# Reshaping a nanobody against a Bacteroidota response regulator

The target is a response regulator transcription factor from Bacteroidota, or possibly one domain of it. The binding site spans helices and loops, mixing acidic side chains with exposed leucines.

Target sequence: MAELQFSLTERERDILLLIRLGKSNKEIAADLDVSVNTVKTHMRNLFTKLKVNNRTQASHMAEYLVEK

Starting nanobody (VHH): QVQLQESGGGLVQPGGSLRLSCAASGSISGINRLGWYRQDPGKGRELVALIFPGGSIAYAGSVKGRFTISRDNAKNTVYLEMSSLKPEDTAVYYCNARKRVSDFDYDDFWGQGTQVTVSS

A model of the two together, with the target as the first chain:
């Protein structure tokens, strides 16, 4: 778990946090002032690093990486 | 480029309350996250609370239900209302602003810190 946390960029950490909070890609884009396509790019990289395939799995992983 | 000035720290008894303030000035356009971190001597900074421009808010589990982050956009100021304070909340509290540089990069700015001490 700590090694996965080291591999995430800080932008990826912000996106993971917002996914955990139940935010849509559009809401994440607005919160980070980036395009929706950029959010999707960050999410793809994030999912690869977490070894997950979808938002539901990523949200579950967020419960173990950051306290809510 | 971005200047952050914290205030409101001090000495308080357990169970007490404090309100921290952080005023942002300078090149503040593009700030897309404001928050509070805290640090004990010899440890890394730990997240306390974050607020995003869209209104999304996150808290560390240890402070959820006791601390409230809020923002006054007209004053470019972020607040941390701290209640039911415990000795383990003793730390230097730092304001953080994250400014968008590009779709993939950002700059973090930090204040100088304000001491909060919870002790009898």
């Amino acid at each position: 778990m700590a090694e996965l946390q080291f591999s995430l960029t800080e932008r990826e950490r912000d996106i993971l946090l917002l996914i955990r909070l139940g935010k849509s890609n559009k809401e994440i884009a607005a919160d980070l002032d980036v395009s929706v396509n950029t959010v999707k790019t960050h999410m793809r990289n994030l999912f690869t690093k977490l070894k997950v395939n979808n938002r539901t799995q990523a949200s579950h992983m967020a419960e173990y990486l950051v306290e809510k | 480029q971005v200047q952050l000035q914290e205030s409101g720290g001090g000495l308080v008894q357990p169970g007490g309350s404090l309100r921290l303030s952080c005023a942002a000035s300078g090149s503040i356009s593009g700030i897309n996250r404001l928050g509070w971190y805290r640090q004990d001597p010899g440890k890394g900074r730990e997240l306390v609370a974050l607020i995003f421009p869209g209104g999304s808010i996150a808290y560390a589990g240890s402070v959820k239900g006791r601390f409230t982050i809020s923002r006054d956009n007209a004053k470019n100021t972020v607040y941390l209302e701290m209640s039911s304070l415990k000795p383990e909340d003793t730390a230097v509290y730092y304001c953080n602003a994250r400014k968008r540089v590009s779709d993939f990069d950002y700059d973090d700015f930090w204040g100088q810190g304000t001491q909060v001490t919870v002790s009898s």

Numbering runs sequentially along each chain, without an antibody scheme. At the start, the binder's CDR1 reaches target D14 and L32, CDR2 lies over D14, L18, D31 and L32, and CDR3 stretches from E10 to H42.

Every structure here is a prediction, and every effect on binding is computed from those structures rather than measured. Each mutant adds one binder substitution to the running best and is compared with it.

## G54I

Putting isoleucine at CDR2 position 54 lowers predicted affinity. The glycine's backbone hydrogen bonds to target D31, but the mutant has no reliable pose to compare. Glycine may allow a turn that a branched side chain resists. The starting design stays.

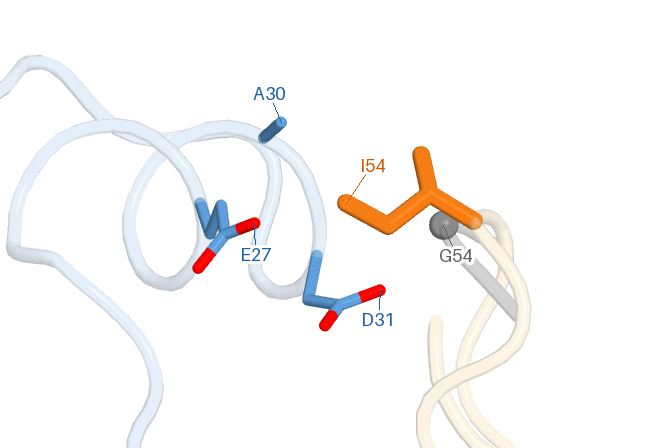
G54I beside target E27, A30 and D31, with the old side chain gray, the new one orange and target residues blue. Only one of the repeated predictions is pictured each time, with dashes for its possible hydrogen bonds; only those that persist from model to model count as bonds in the text.

## P53L

P53L, also in CDR2, brings a large predicted gain. Proline only grazes target D31, whereas leucine rests against both D31 and D33. Binder G55 gains a backbone hydrogen bond to D31, while binder N32 loses its bond to the backbone of target L32. Leucine probably covers more surface, and removing the proline ring may let the loop settle. This becomes the running best.

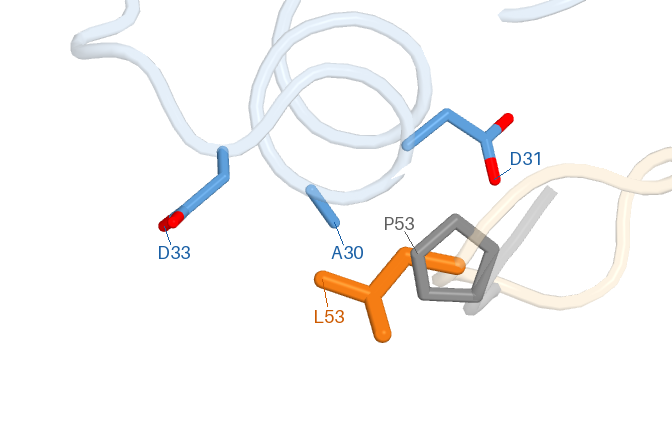
P53L with target A30, D31 and D33.

## Y106K

With lysine at CDR3 position 106, the modelled interaction gets weaker. Like tyrosine, it lies against target E10, but the opposite charges form no salt bridge. Binder N32 regains its bond to target L32, and binder L53 loses contact with D31. Burying a charge without pairing it may be the cost. Tyrosine is retained.

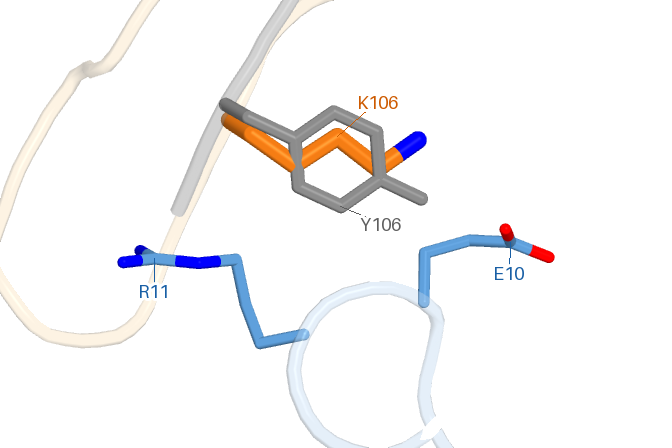
Y106K with target E10 and R11.

## F52V

Predicted affinity falls sharply with F52V in CDR2. The phenylalanine spreads across target L17, L18 and L32 and also touches D14 and D31. With valine, the model cannot place the binder confidently. The shorter side chain is probably unable to cover this leucine patch, and F52 stays.

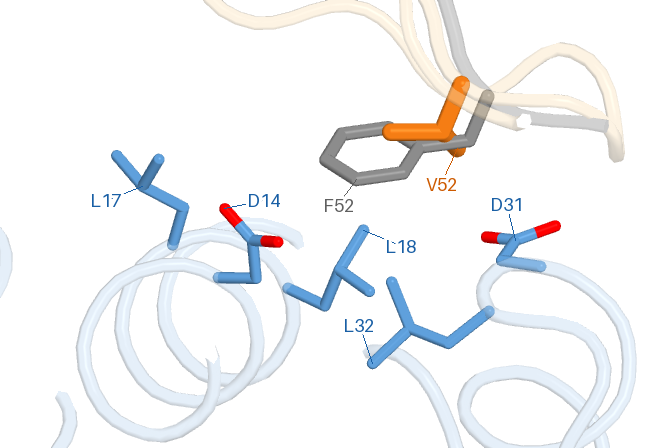
F52V with target D14, L17, L18, D31 and L32.

## G54Y

The predicted effect of G54Y is negative. Tyrosine keeps the backbone hydrogen bond to target D31 and adds contact with A30 and D31. Binder N32 and S102 also gain bonds, to target L32 and R11. These contacts do not explain the loss, though together with isoleucine it suggests that the turn prefers glycine, which is kept.

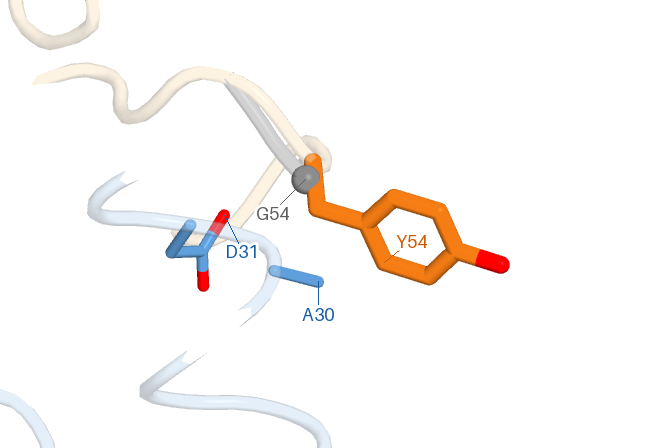
G54Y with target A30 and D31.

## S56H

S56H in CDR2 makes the nanobody much less likely to bind, by the model. Serine hydrogen bonds to target D31, and histidine leaves the binding pose uncertain. A small hydroxyl may fit beside the aspartate where a ring cannot. The substitution is dropped.

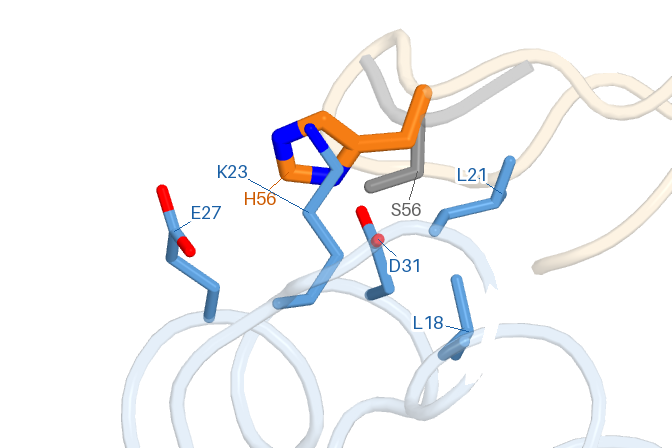
S56H with target L18, L21, K23, E27 and D31.

## R100K

Exchanging arginine for lysine at CDR3 position 100 leaves predicted affinity about the same. Both lie along target D33 and hydrogen bond to its backbone, so either long, basic side chain appears adequate. The running best keeps arginine.

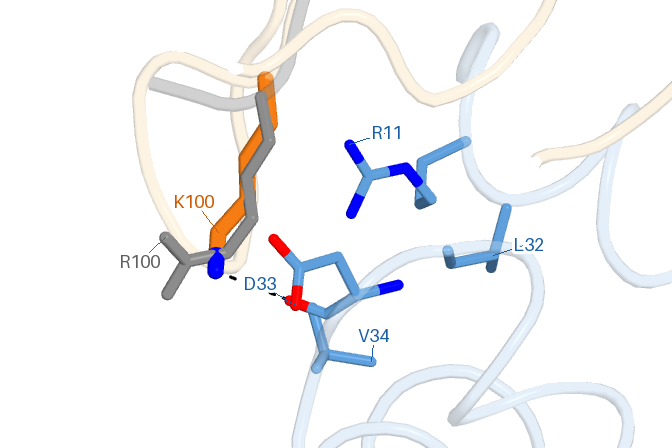
R100K with target R11, L32, D33 and V34.

## S102N

S102N in CDR3 has a neutral predicted effect. Serine and asparagine each just brush target R11, which probably leaves little to gain or lose. Serine stays.

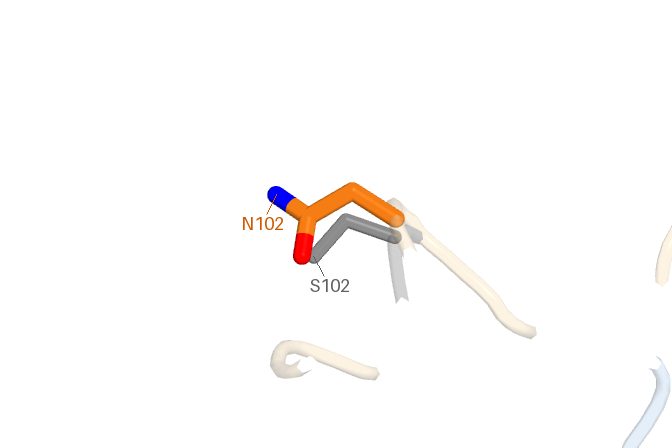
S102N, with no target residue close enough to draw.

## Y59R

The modelled interaction holds steady with Y59R in CDR2. Neither side chain makes lasting contact with the target, so the added charge seems to find no partner. It is not carried forward.

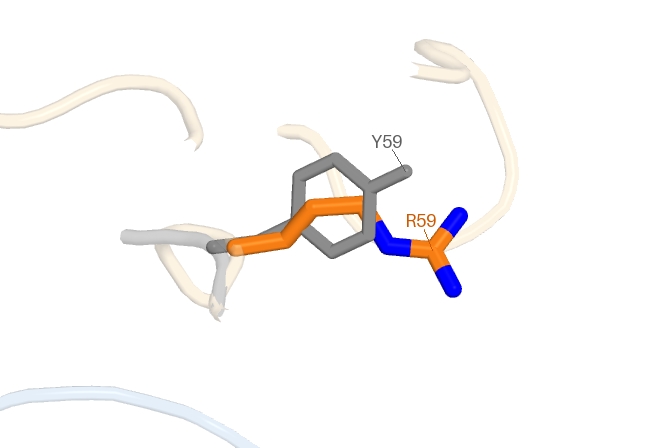
Y59R, with no target residue within drawing range.

## R33H

R33H in CDR1 causes a large predicted loss. Arginine's salt bridge with target D14 gives way to a hydrogen bond from histidine, which is shorter and mostly uncharged. Binder L53 and Y106 lose their contacts with target D31 and E10, and binder D108 comes near the like-charged E10. The salt bridge may help seat the whole interface, and R33 remains.

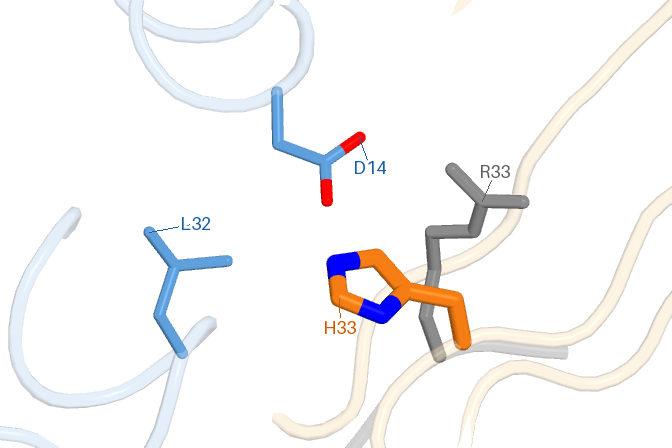
R33H with target D14 and L32.

## F52R

With arginine at position 52, the modelled interaction gets far weaker. No dependable pose emerges to replace phenylalanine's contacts with target L17, L18, L32, D14 and D31. Arginine might seem suited to the aspartates, but this result and valine's suggest a need for a broad hydrophobic face over the leucines. Phenylalanine stays.

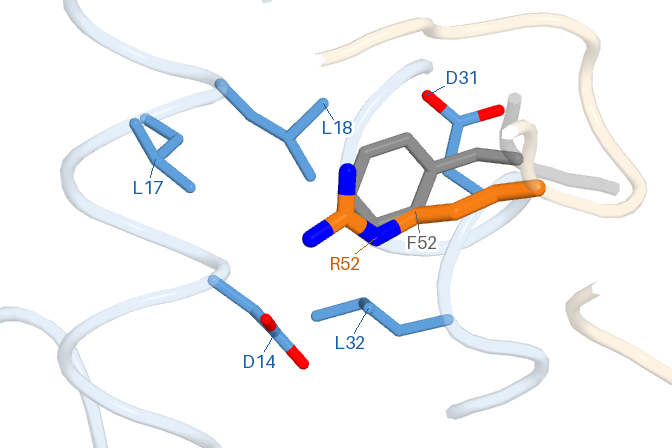
F52R with target D14, L17, L18, D31 and L32.

## S56Y

S56Y lowers predicted affinity steeply. Serine's hydrogen bond to target D31 again gives way to an unresolved pose. Tyrosine has a hydroxyl too, but much farther from the backbone, so size is the likely problem for both rings tried here. Serine is kept.

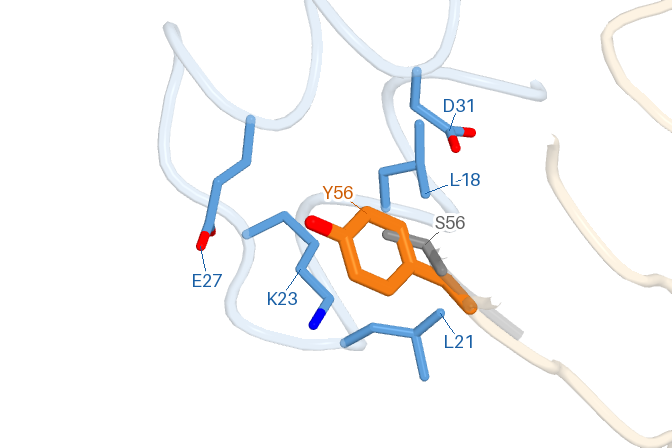
S56Y with target L18, L21, K23, E27 and D31.

## Y106V

Predicted affinity rises with Y106V. Where tyrosine touches target E10, valine nestles against both E10 and R11, and binder S102 gains a backbone hydrogen bond to R11. The gain comes despite binder D103 losing contact with target V34 and binder D108 approaching E10. A compact, nonpolar side chain may let CDR3 sit closer than tyrosine or lysine does. The running best now carries P53L and Y106V.

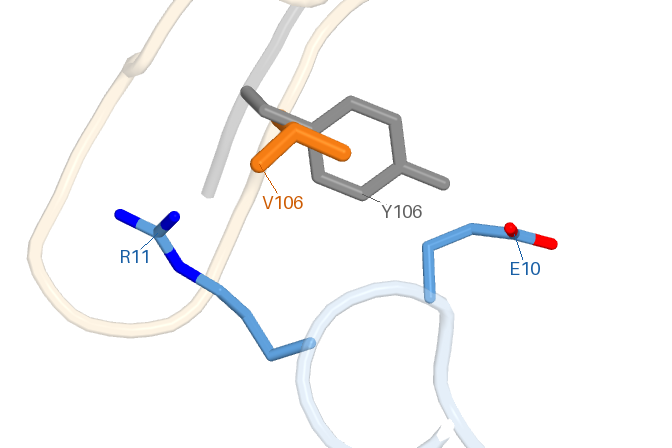
Y106V with target E10 and R11.

## A58V

A58V in CDR2 leaves the nanobody about as likely to bind, by the model. Alanine touches target L17, and valine reaches L21 as well, but binder F52 loses its own contact with L17. The two changes may cancel, and alanine stays.

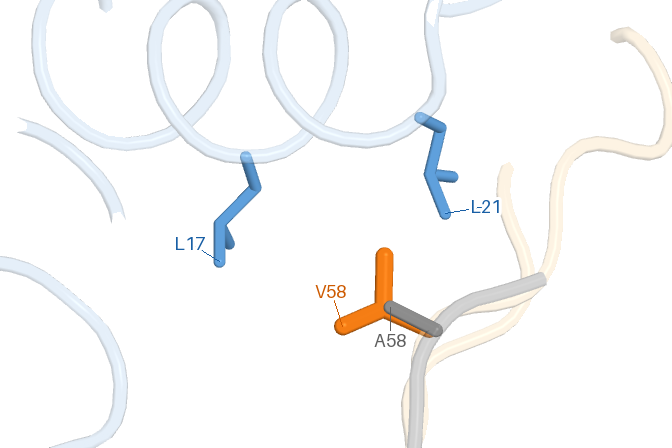
A58V with target L17 and L21.

## Y59I

Y59I yields neither a predicted gain nor a loss. In the current running best, tyrosine skims target E67, while isoleucine makes no consistent contact. As with arginine, the position seems peripheral, and tyrosine is retained.

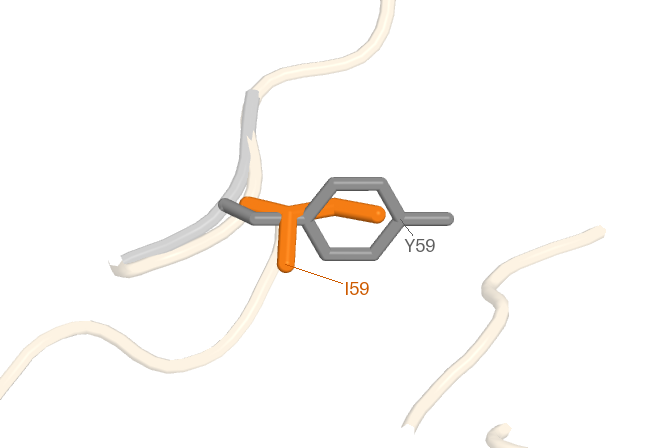
Y59I, with no target residue near enough to show.

## I57S

The predicted effect of I57S in CDR2 is negative. Both residues make only glancing contact with target L21, so the contacts do not account for it. Isoleucine may support the shape of the binder's own strand. The substitution is not kept.

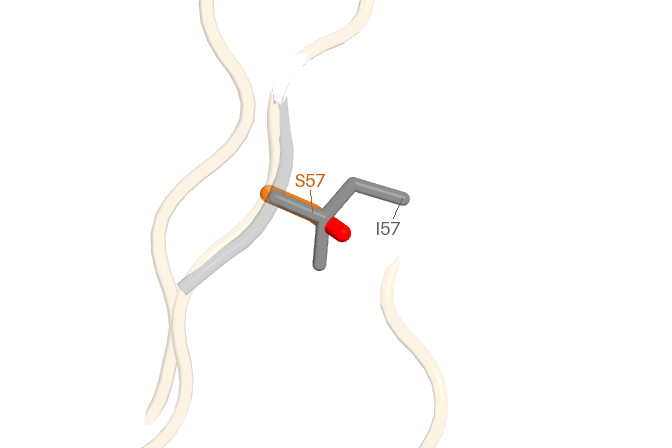
I57S, with no target residue close enough to appear.

## The resulting design

The best design overall combines P53L and Y106V. Its predicted affinity is far above that of the start, and its interface is modelled with confidence.

Final sequence: QVQLQESGGGLVQPGGSLRLSCAASGSISGINRLGWYRQDPGKGRELVALIFLGGSIAYAGSVKGRFTISRDNAKNTVYLEMSSLKPEDTAVYYCNARKRVSDFDVDDFWGQGTQVTVSS

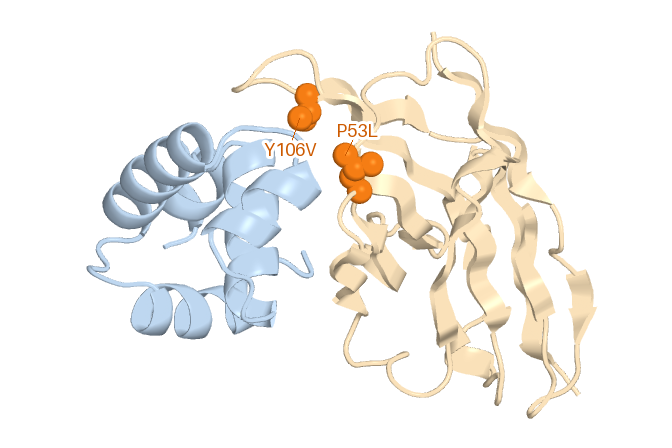
The whole final complex, with the target pale blue, the binder pale orange and the side chains that differ from the start as orange spheres.

## What this target wants from a binder

The predictions favor a CDR2 that covers the target's leucines and wraps around D31. That means a broad aromatic at binder position 52 over target L17, L18 and L32, and leucine at 53 against D31 and D33. Glycine at 54 and serine at 56 hydrogen bond to D31, joined by the backbone of G55. Isoleucine is preferred to serine at 57.

On the acidic helix, the model favors arginine at binder position 33, paired with target D14, and a compact hydrophobic residue at 106, against E10 and R11. Binder R98 forms salt bridges with E10 and D14, D103 bonds to T38 and H42, and F104 rests on T41 and H42, though these positions are untested. Positions 58, 59, 100 and 102 tolerate the substitutions tried without a predicted gain.

The predictions argue against bulk at 54 or 56, a small or charged residue at 52, lysine at 106, and giving up the salt bridge at 33.